Mutations in a minibinder against a DUF1311 domain-containing protein

The binder covers a mostly helical surface on a DUF1311 domain-containing protein from a Nitrospinota bacterium, where nonpolar and aromatic side chains lie beside a group of glutamates and a loop. Structures and outcomes alike are computed rather than measured, so every verdict on binding is a prediction.

Target sequence: MNKTTVITRAMVVILACPVAWGKVWAENCLDADSQSEMNFCASNEAKETDRELEAVYKKLLKKIDPEDQARLRAAQSAWVVYRRKQCEFNTSGSIGGSIHPTVLAYCYAYFAEQQKKILQEQLECEEGNLSCAGHGRSE

Starting 65-residue minibinder: MTEEELEEAKEKVEEMKEEFRAAGDPRGLAFVNLFEMAAKAGLLRLAGRVYKLIEKFARELRASQ

Co-folded model of the target and the binder:
Amino acid sequence: MNKTTVITRAMVVILACPVAWGKVWAENCLDADSQSEMNFCASNEAKETDRELEAVYKKLLKKIDPEDQARLRAAQSAWVVYRRKQCEFNTSGSIGGSIHPTVLAYCYAYFAEQQKKILQEQLECEEGNLSCAGHGRSE
Amino acid sequence: MTEEELEEAKEKVEEMKEEFRAAGDPRGLAFVNLFEMAAKAGLLRLAGRVYKLIEKFARELRASQ
Repeated sequence: MNKTTVITRAMVVILACPVAWGKVWAENCLDADSQSEMNFCASNEAKETDRELEAVYKKLLKKIDPEDQARLRAAQSAWVVYRRKQCEFNTSGSIGGSIHPTVLAYCYAYFAEQQKKILQEQLECEEGNLSCAGHGRSE
Repeated sequence: MTEEELEEAKEKVEEMKEEFRAAGDPRGLAFVNLFEMAAKAGLLRLAGRVYKLIEKFARELRASQ
């Protein structure tokens, strides 16, 4: 009477849904409809790209000597100010509009991805590359 | 998105950009600008996410006409 064994195996496939819920949430963010949903998704993208940039930044700091660490810290501090001012300029046309927080957050994500790419290139430099800070110095 | 998908997306975005301009749709145009920046910089993940928003706004615009 009970088809539990076969149905249980099919329901195990269905029980992968908690992982699929994460995927559905990601798809829902790509299909966000309301302004509140769009703001939430854009904010999450900006936070994710900031976390990714922070990870690369910390990895690079550990690889370079203290003098270059000071230079990198100074450059990153200036970049934070630059990003804020540049995004304020880039998104000024939407100030006062409901879309502004969404556009601003994606602007932040854009610059974080750019900066992550720049710092990642420094991490991946071959020894002796003159365009790389301190890469051969600690060797 | 792949670099091949990015090139296809650029063509579609140019078409949707003209639709937004003709309709005076500022939301679509704001994301077109973001897409163009991300594509130029090779930021494939961001370009793909912004592209989906552009498609959404284009579909909404077409449905409203």

The binder's second helix lies along target I99, T102, V103, Y106 and Y110. Its third helix also meets Y106, and faces target E45, E48, E52 and E113, as well as M38 and the loop bearing L30, A32 and D33. Each candidate is made from, and compared with, the best design so far, called the incumbent.

The first candidate, E60D, is predicted to be neutral. Binder E60, in the third helix, sits near target D33, which is also negatively charged. Aspartate shortens the side chain by one carbon but remains near D33, so any repulsion probably persists. The starting design stays the incumbent.

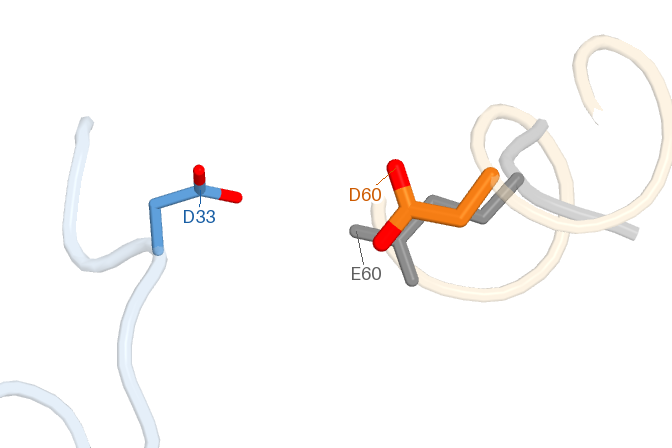
Binder mutation E60D beside target D33, with the old side chain in gray, the new one in orange and the target in blue. The close-ups each come from a single predicted structure, whose polar contacts are dashed; the text counts only contacts that most of the models share.

R27D is predicted to be beneficial and is carried forward. Both arginine and aspartate at this second-helix position rest against target I99. Elsewhere, binder L34 gains contact with target V103, while binder F31 loses target Y106 and binder K56 loses its salt bridge to target D33. The shorter side chain may let the helix settle differently, but these mixed changes do not clearly explain the gain.

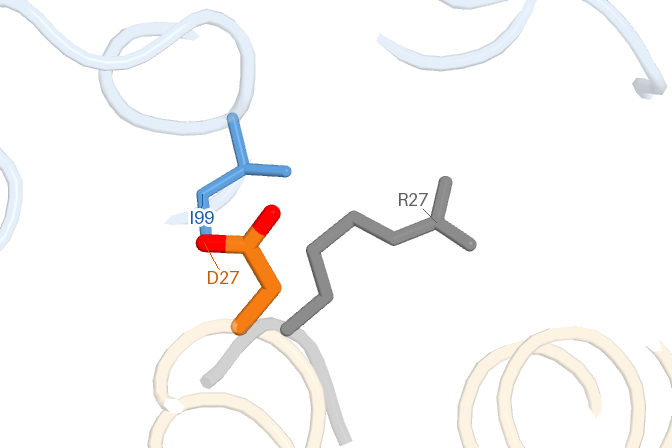
Binder mutation R27D next to target I99.

For R45K, the prediction is deleterious. In the incumbent, R45 on the binder's third helix forms salt bridges with target E45, E52 and E113, although it also lies near the positive target K116. Lysine pairs with target E48 instead. It keeps the charge, but its compact amino group probably cannot span the glutamates as arginine's broad guanidinium group does.

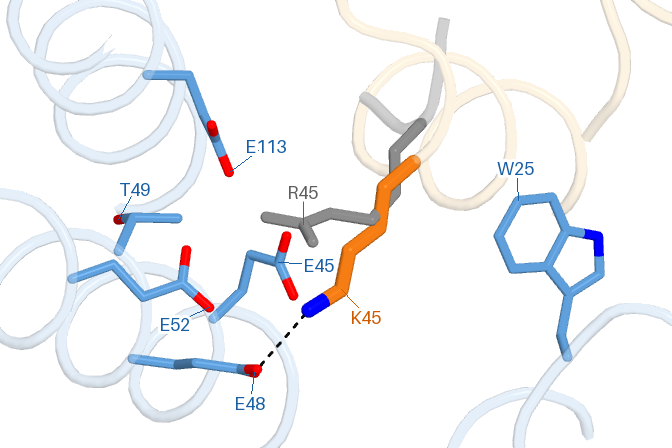
Binder mutation R45K among target E45, E48, E52 and E113.

F31N is predicted to be strongly deleterious. The phenylalanine ring extends from the second helix onto target I99, T102 and V103, a largely nonpolar patch. The asparagine candidate cannot be placed reliably on the target, so its contacts are unknown. A small polar amide is presumably a poor substitute for a ring that shields this patch from water.

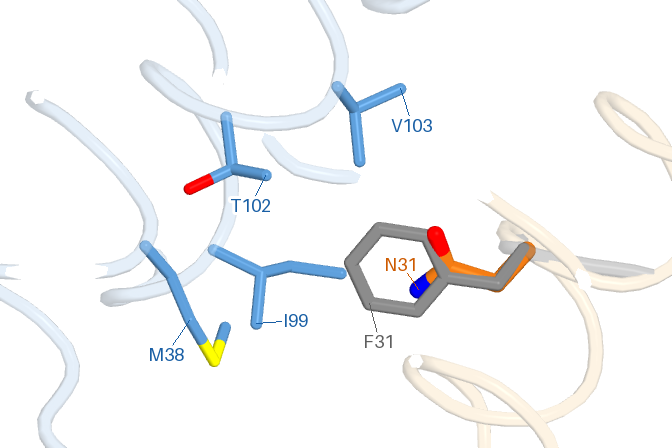
Binder mutation F31N, overlaid on the earlier design's pose, with target M38, I99, T102 and V103.

A strongly deleterious effect is also predicted for L34W. One helical turn beyond F31, binder L34 fits against target V103 and Y106. With tryptophan, no dependable arrangement of the complex emerges. Both side chains are hydrophobic, which suggests that the bulk or shape of the indole is the difficulty.

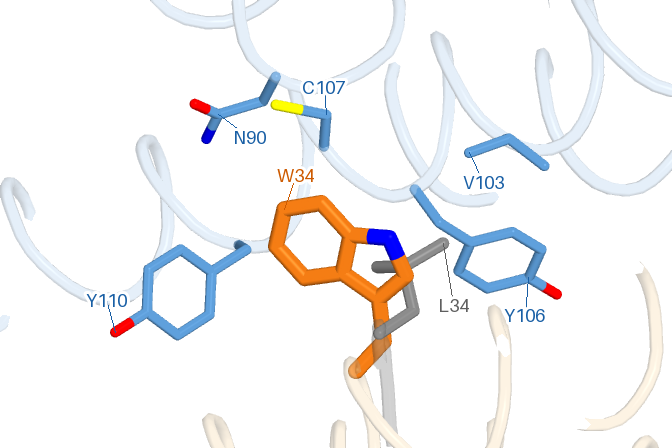
Binder mutation L34W with target N90, V103, Y106 and Y110.

The L53F mutation, in the third helix, is predicted to be strongly deleterious. Leucine touches target M38 and Y106. Phenylalanine keeps both and reaches target A32, while binder F31 regains target Y106. These added contacts do not account for the result, though the rigid ring may fit less comfortably than leucine.

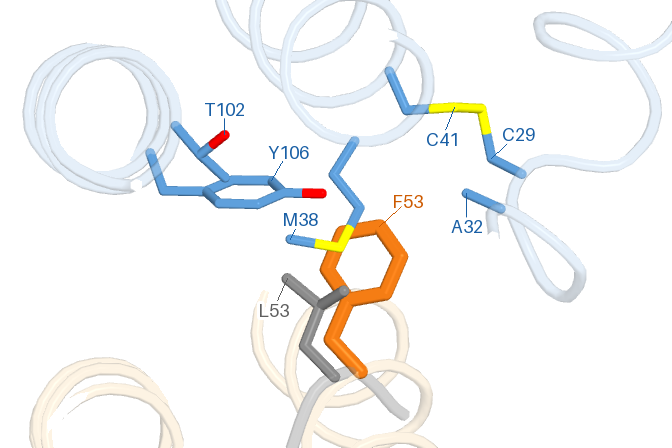
Binder mutation L53F near target A32, M38 and Y106.

R45H is predicted to be deleterious. Arginine's salt bridges to target E45, E52 and E113 give way to a hydrogen bond between histidine and target E45. Histidine is shorter and mostly uncharged at neutral pH, so it likely complements the acidic cluster less well.

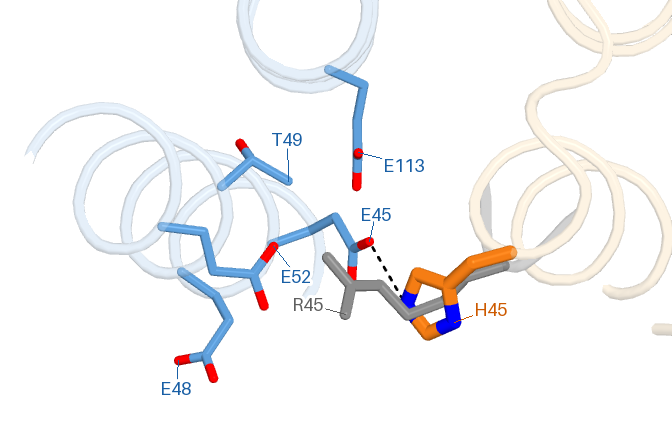
Binder mutation R45H facing target E45, E48, E52 and E113.

At the same position, R45N is predicted to be strongly deleterious. The binder's placement becomes uncertain, leaving no new contacts to interpret. Asparagine can donate hydrogen bonds, but it lacks the reach and charge that appear to let arginine engage the target glutamates together.

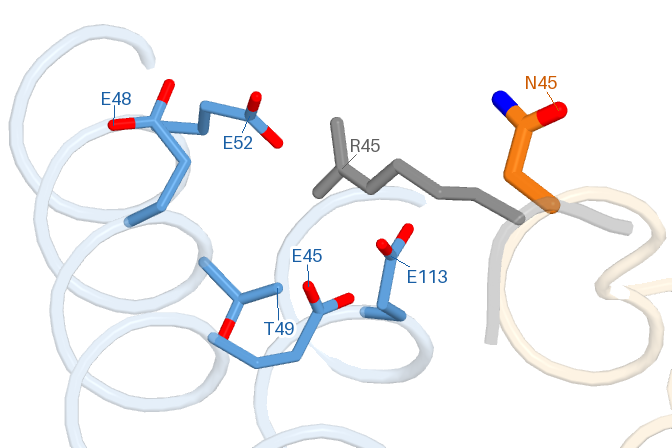
Binder mutation R45N with target E45, E48, T49, E52 and E113.

E60D, now made in the design carrying R27D, is predicted to be beneficial and joins the incumbent. Neither glutamate nor aspartate holds a consistent target contact in this comparison. The one change seen is that binder R45 no longer lies near the like-charged target K116. This might ease repulsion, but nothing at position 60 itself explains the gain. The same mutation is neutral in the starting design, so its predicted effect appears to depend on the surrounding sequence.

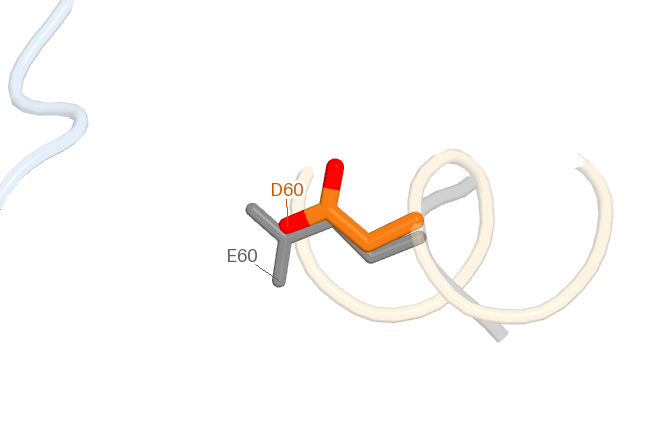
Binder mutation E60D, with no target residue near enough to be drawn.

With D27A, the predicted effect is strongly deleterious. Aspartate lies against target I99, whereas alanine only grazes it. Binder F31, L46 and K56 gain contacts with target Y106, A109 and A32, respectively, without making up the loss. Since both arginine and aspartate reach I99, alanine may simply be too small to support this end of the interface.

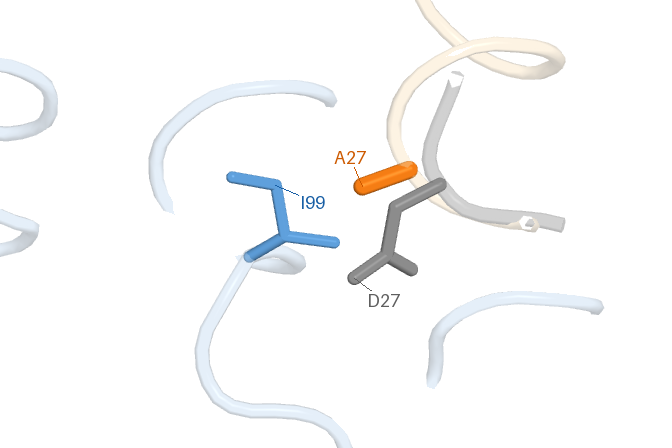
Binder mutation D27A beside target I99.

R49L is predicted to be beneficial, and this candidate becomes the incumbent. Binder R49, in the third helix, lies against target E45 and forms a salt bridge with it. Leucine gives up the charge pairing but still touches E45, and adds target C29 and Y106. Nonpolar packing against the cysteine and the aromatic ring therefore seems to be worth more here than the salt bridge.

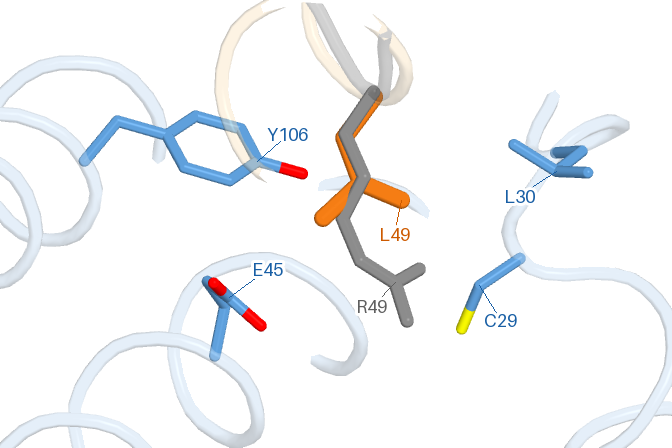
Binder mutation R49L among target C29, L30, E45 and Y106.

Changing that leucine to aspartate, L49D, is predicted to be strongly deleterious. Packing against target C29, E45 and Y106 disappears, and a negative charge now sits near E45. Binder R45 also comes close to target K116 again, while binder L46 gains target A109. Lost packing combined with charge repulsion is a plausible cause.

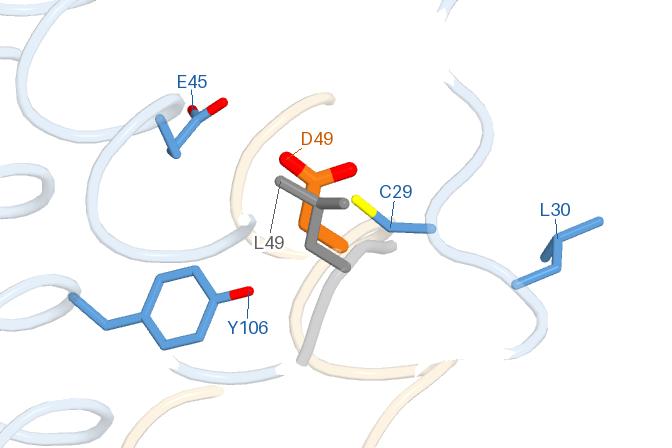
Binder mutation L49D with target C29, L30, E45 and Y106.

The F31Y mutation is predicted to be strongly deleterious. Tyrosine adds only a hydroxyl to the ring that covers target I99, T102 and V103, yet the candidate has no trustworthy modeled position on the target. The hydroxyl may crowd the patch or be buried without a hydrogen-bond partner. Together with F31N, this suggests a site that tolerates polar groups poorly.

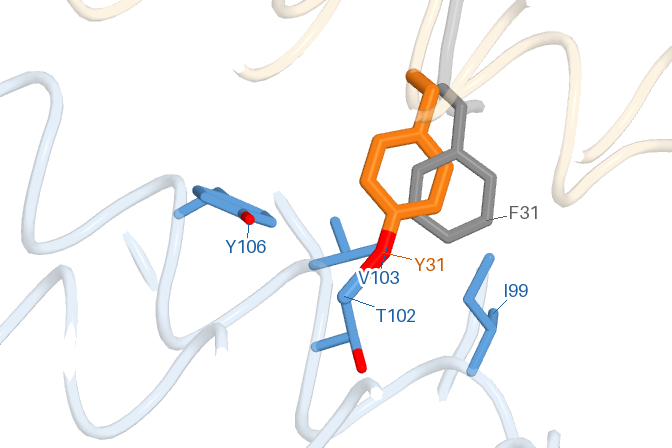
Binder mutation F31Y near target I99, T102, V103 and Y106.

G48M is predicted to be neutral and is not retained. Glycine at this third-helix position makes only glancing contact with target L30, while methionine lies against it. There is evidently room for a larger side chain, but the extra contact with the loop seems to add little.

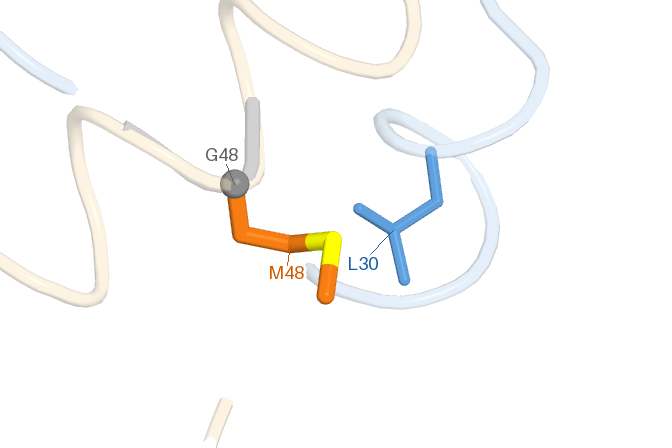
Binder mutation G48M next to target L30.

For L46N, the prediction is strongly deleterious. Binder L46, also in the third helix, nestles against target Y106 and Y110, whereas the asparagine complex is too uncertain for contacts to be assigned. The two side chains are similar in size, so the likely cost lies in presenting a polar amide to the tyrosine rings.

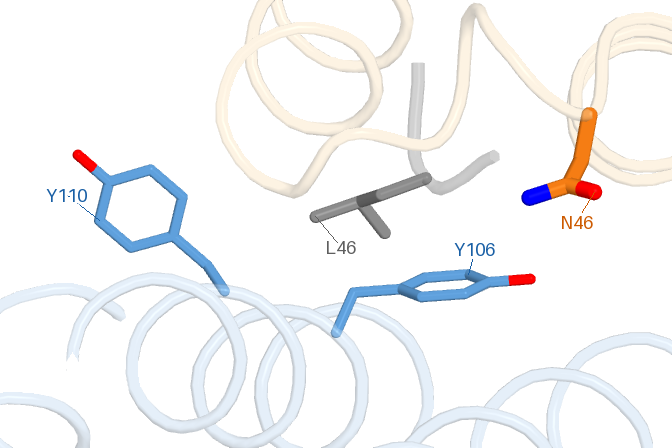
Binder mutation L46N, superimposed on the earlier design's pose, with target Y106 and Y110.

K56V is predicted to be deleterious. In the current incumbent, K56 on the third helix touches target D33 and M38 and again forms a salt bridge with D33. Valine keeps only M38. Binder D60, which lies near target D33 in this incumbent, no longer does so, but any relief from repulsion is apparently outweighed by losing lysine's reach and charge.

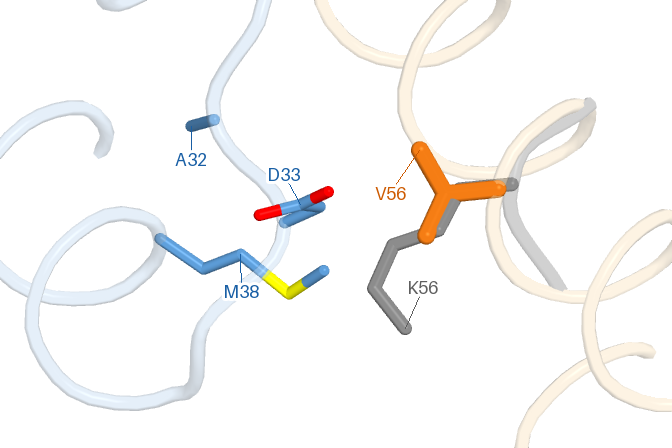
Binder mutation K56V beside target A32, D33 and M38.

The best design overall is R27D/R49L/E60D. It is predicted to be a large improvement on the starting design, and its interface is modeled with confidence.

Final sequence: MTEEELEEAKEKVEEMKEEFRAAGDPDGLAFVNLFEMAAKAGLLRLAGLVYKLIEKFARDLRASQ

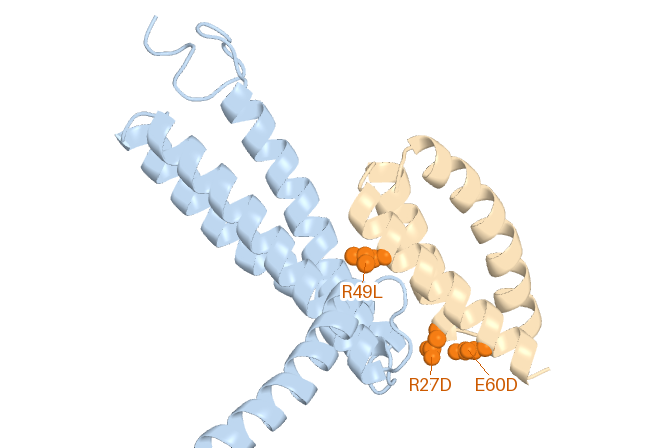
The whole final complex, with the target in pale blue, the binder in pale orange and the side chains that differ from the start as orange spheres.

The predictions favor a binder with a closely fitted nonpolar center: phenylalanine at position 31 against target I99, T102 and V103, and leucines at 34, 46 and 53 around target Y106, with L46 also reaching target Y110 and L53 reaching target M38. Leucine at binder position 49 extends this surface to target C29 and is preferred to arginine or aspartate. Beside this center, binder position 45 is best served by arginine, which spans target E45, E52 and E113, and position 56 by lysine rather than valine opposite target D33. Aspartate is the best of the residues tried at binder position 27 and, with D27 present, at position 60, although the contacts do not fully explain either preference.

The predictions disfavor polar groups at binder positions 31 and 46, bulky aromatic rings at 34 and 53, a negative charge at 49, alanine at 27, and lysine, histidine or asparagine at 45. Additional contact is not enough in itself, as methionine at 48 and phenylalanine at 53 show. What the models reward is a side chain whose size, shape and charge suit the particular patch it faces.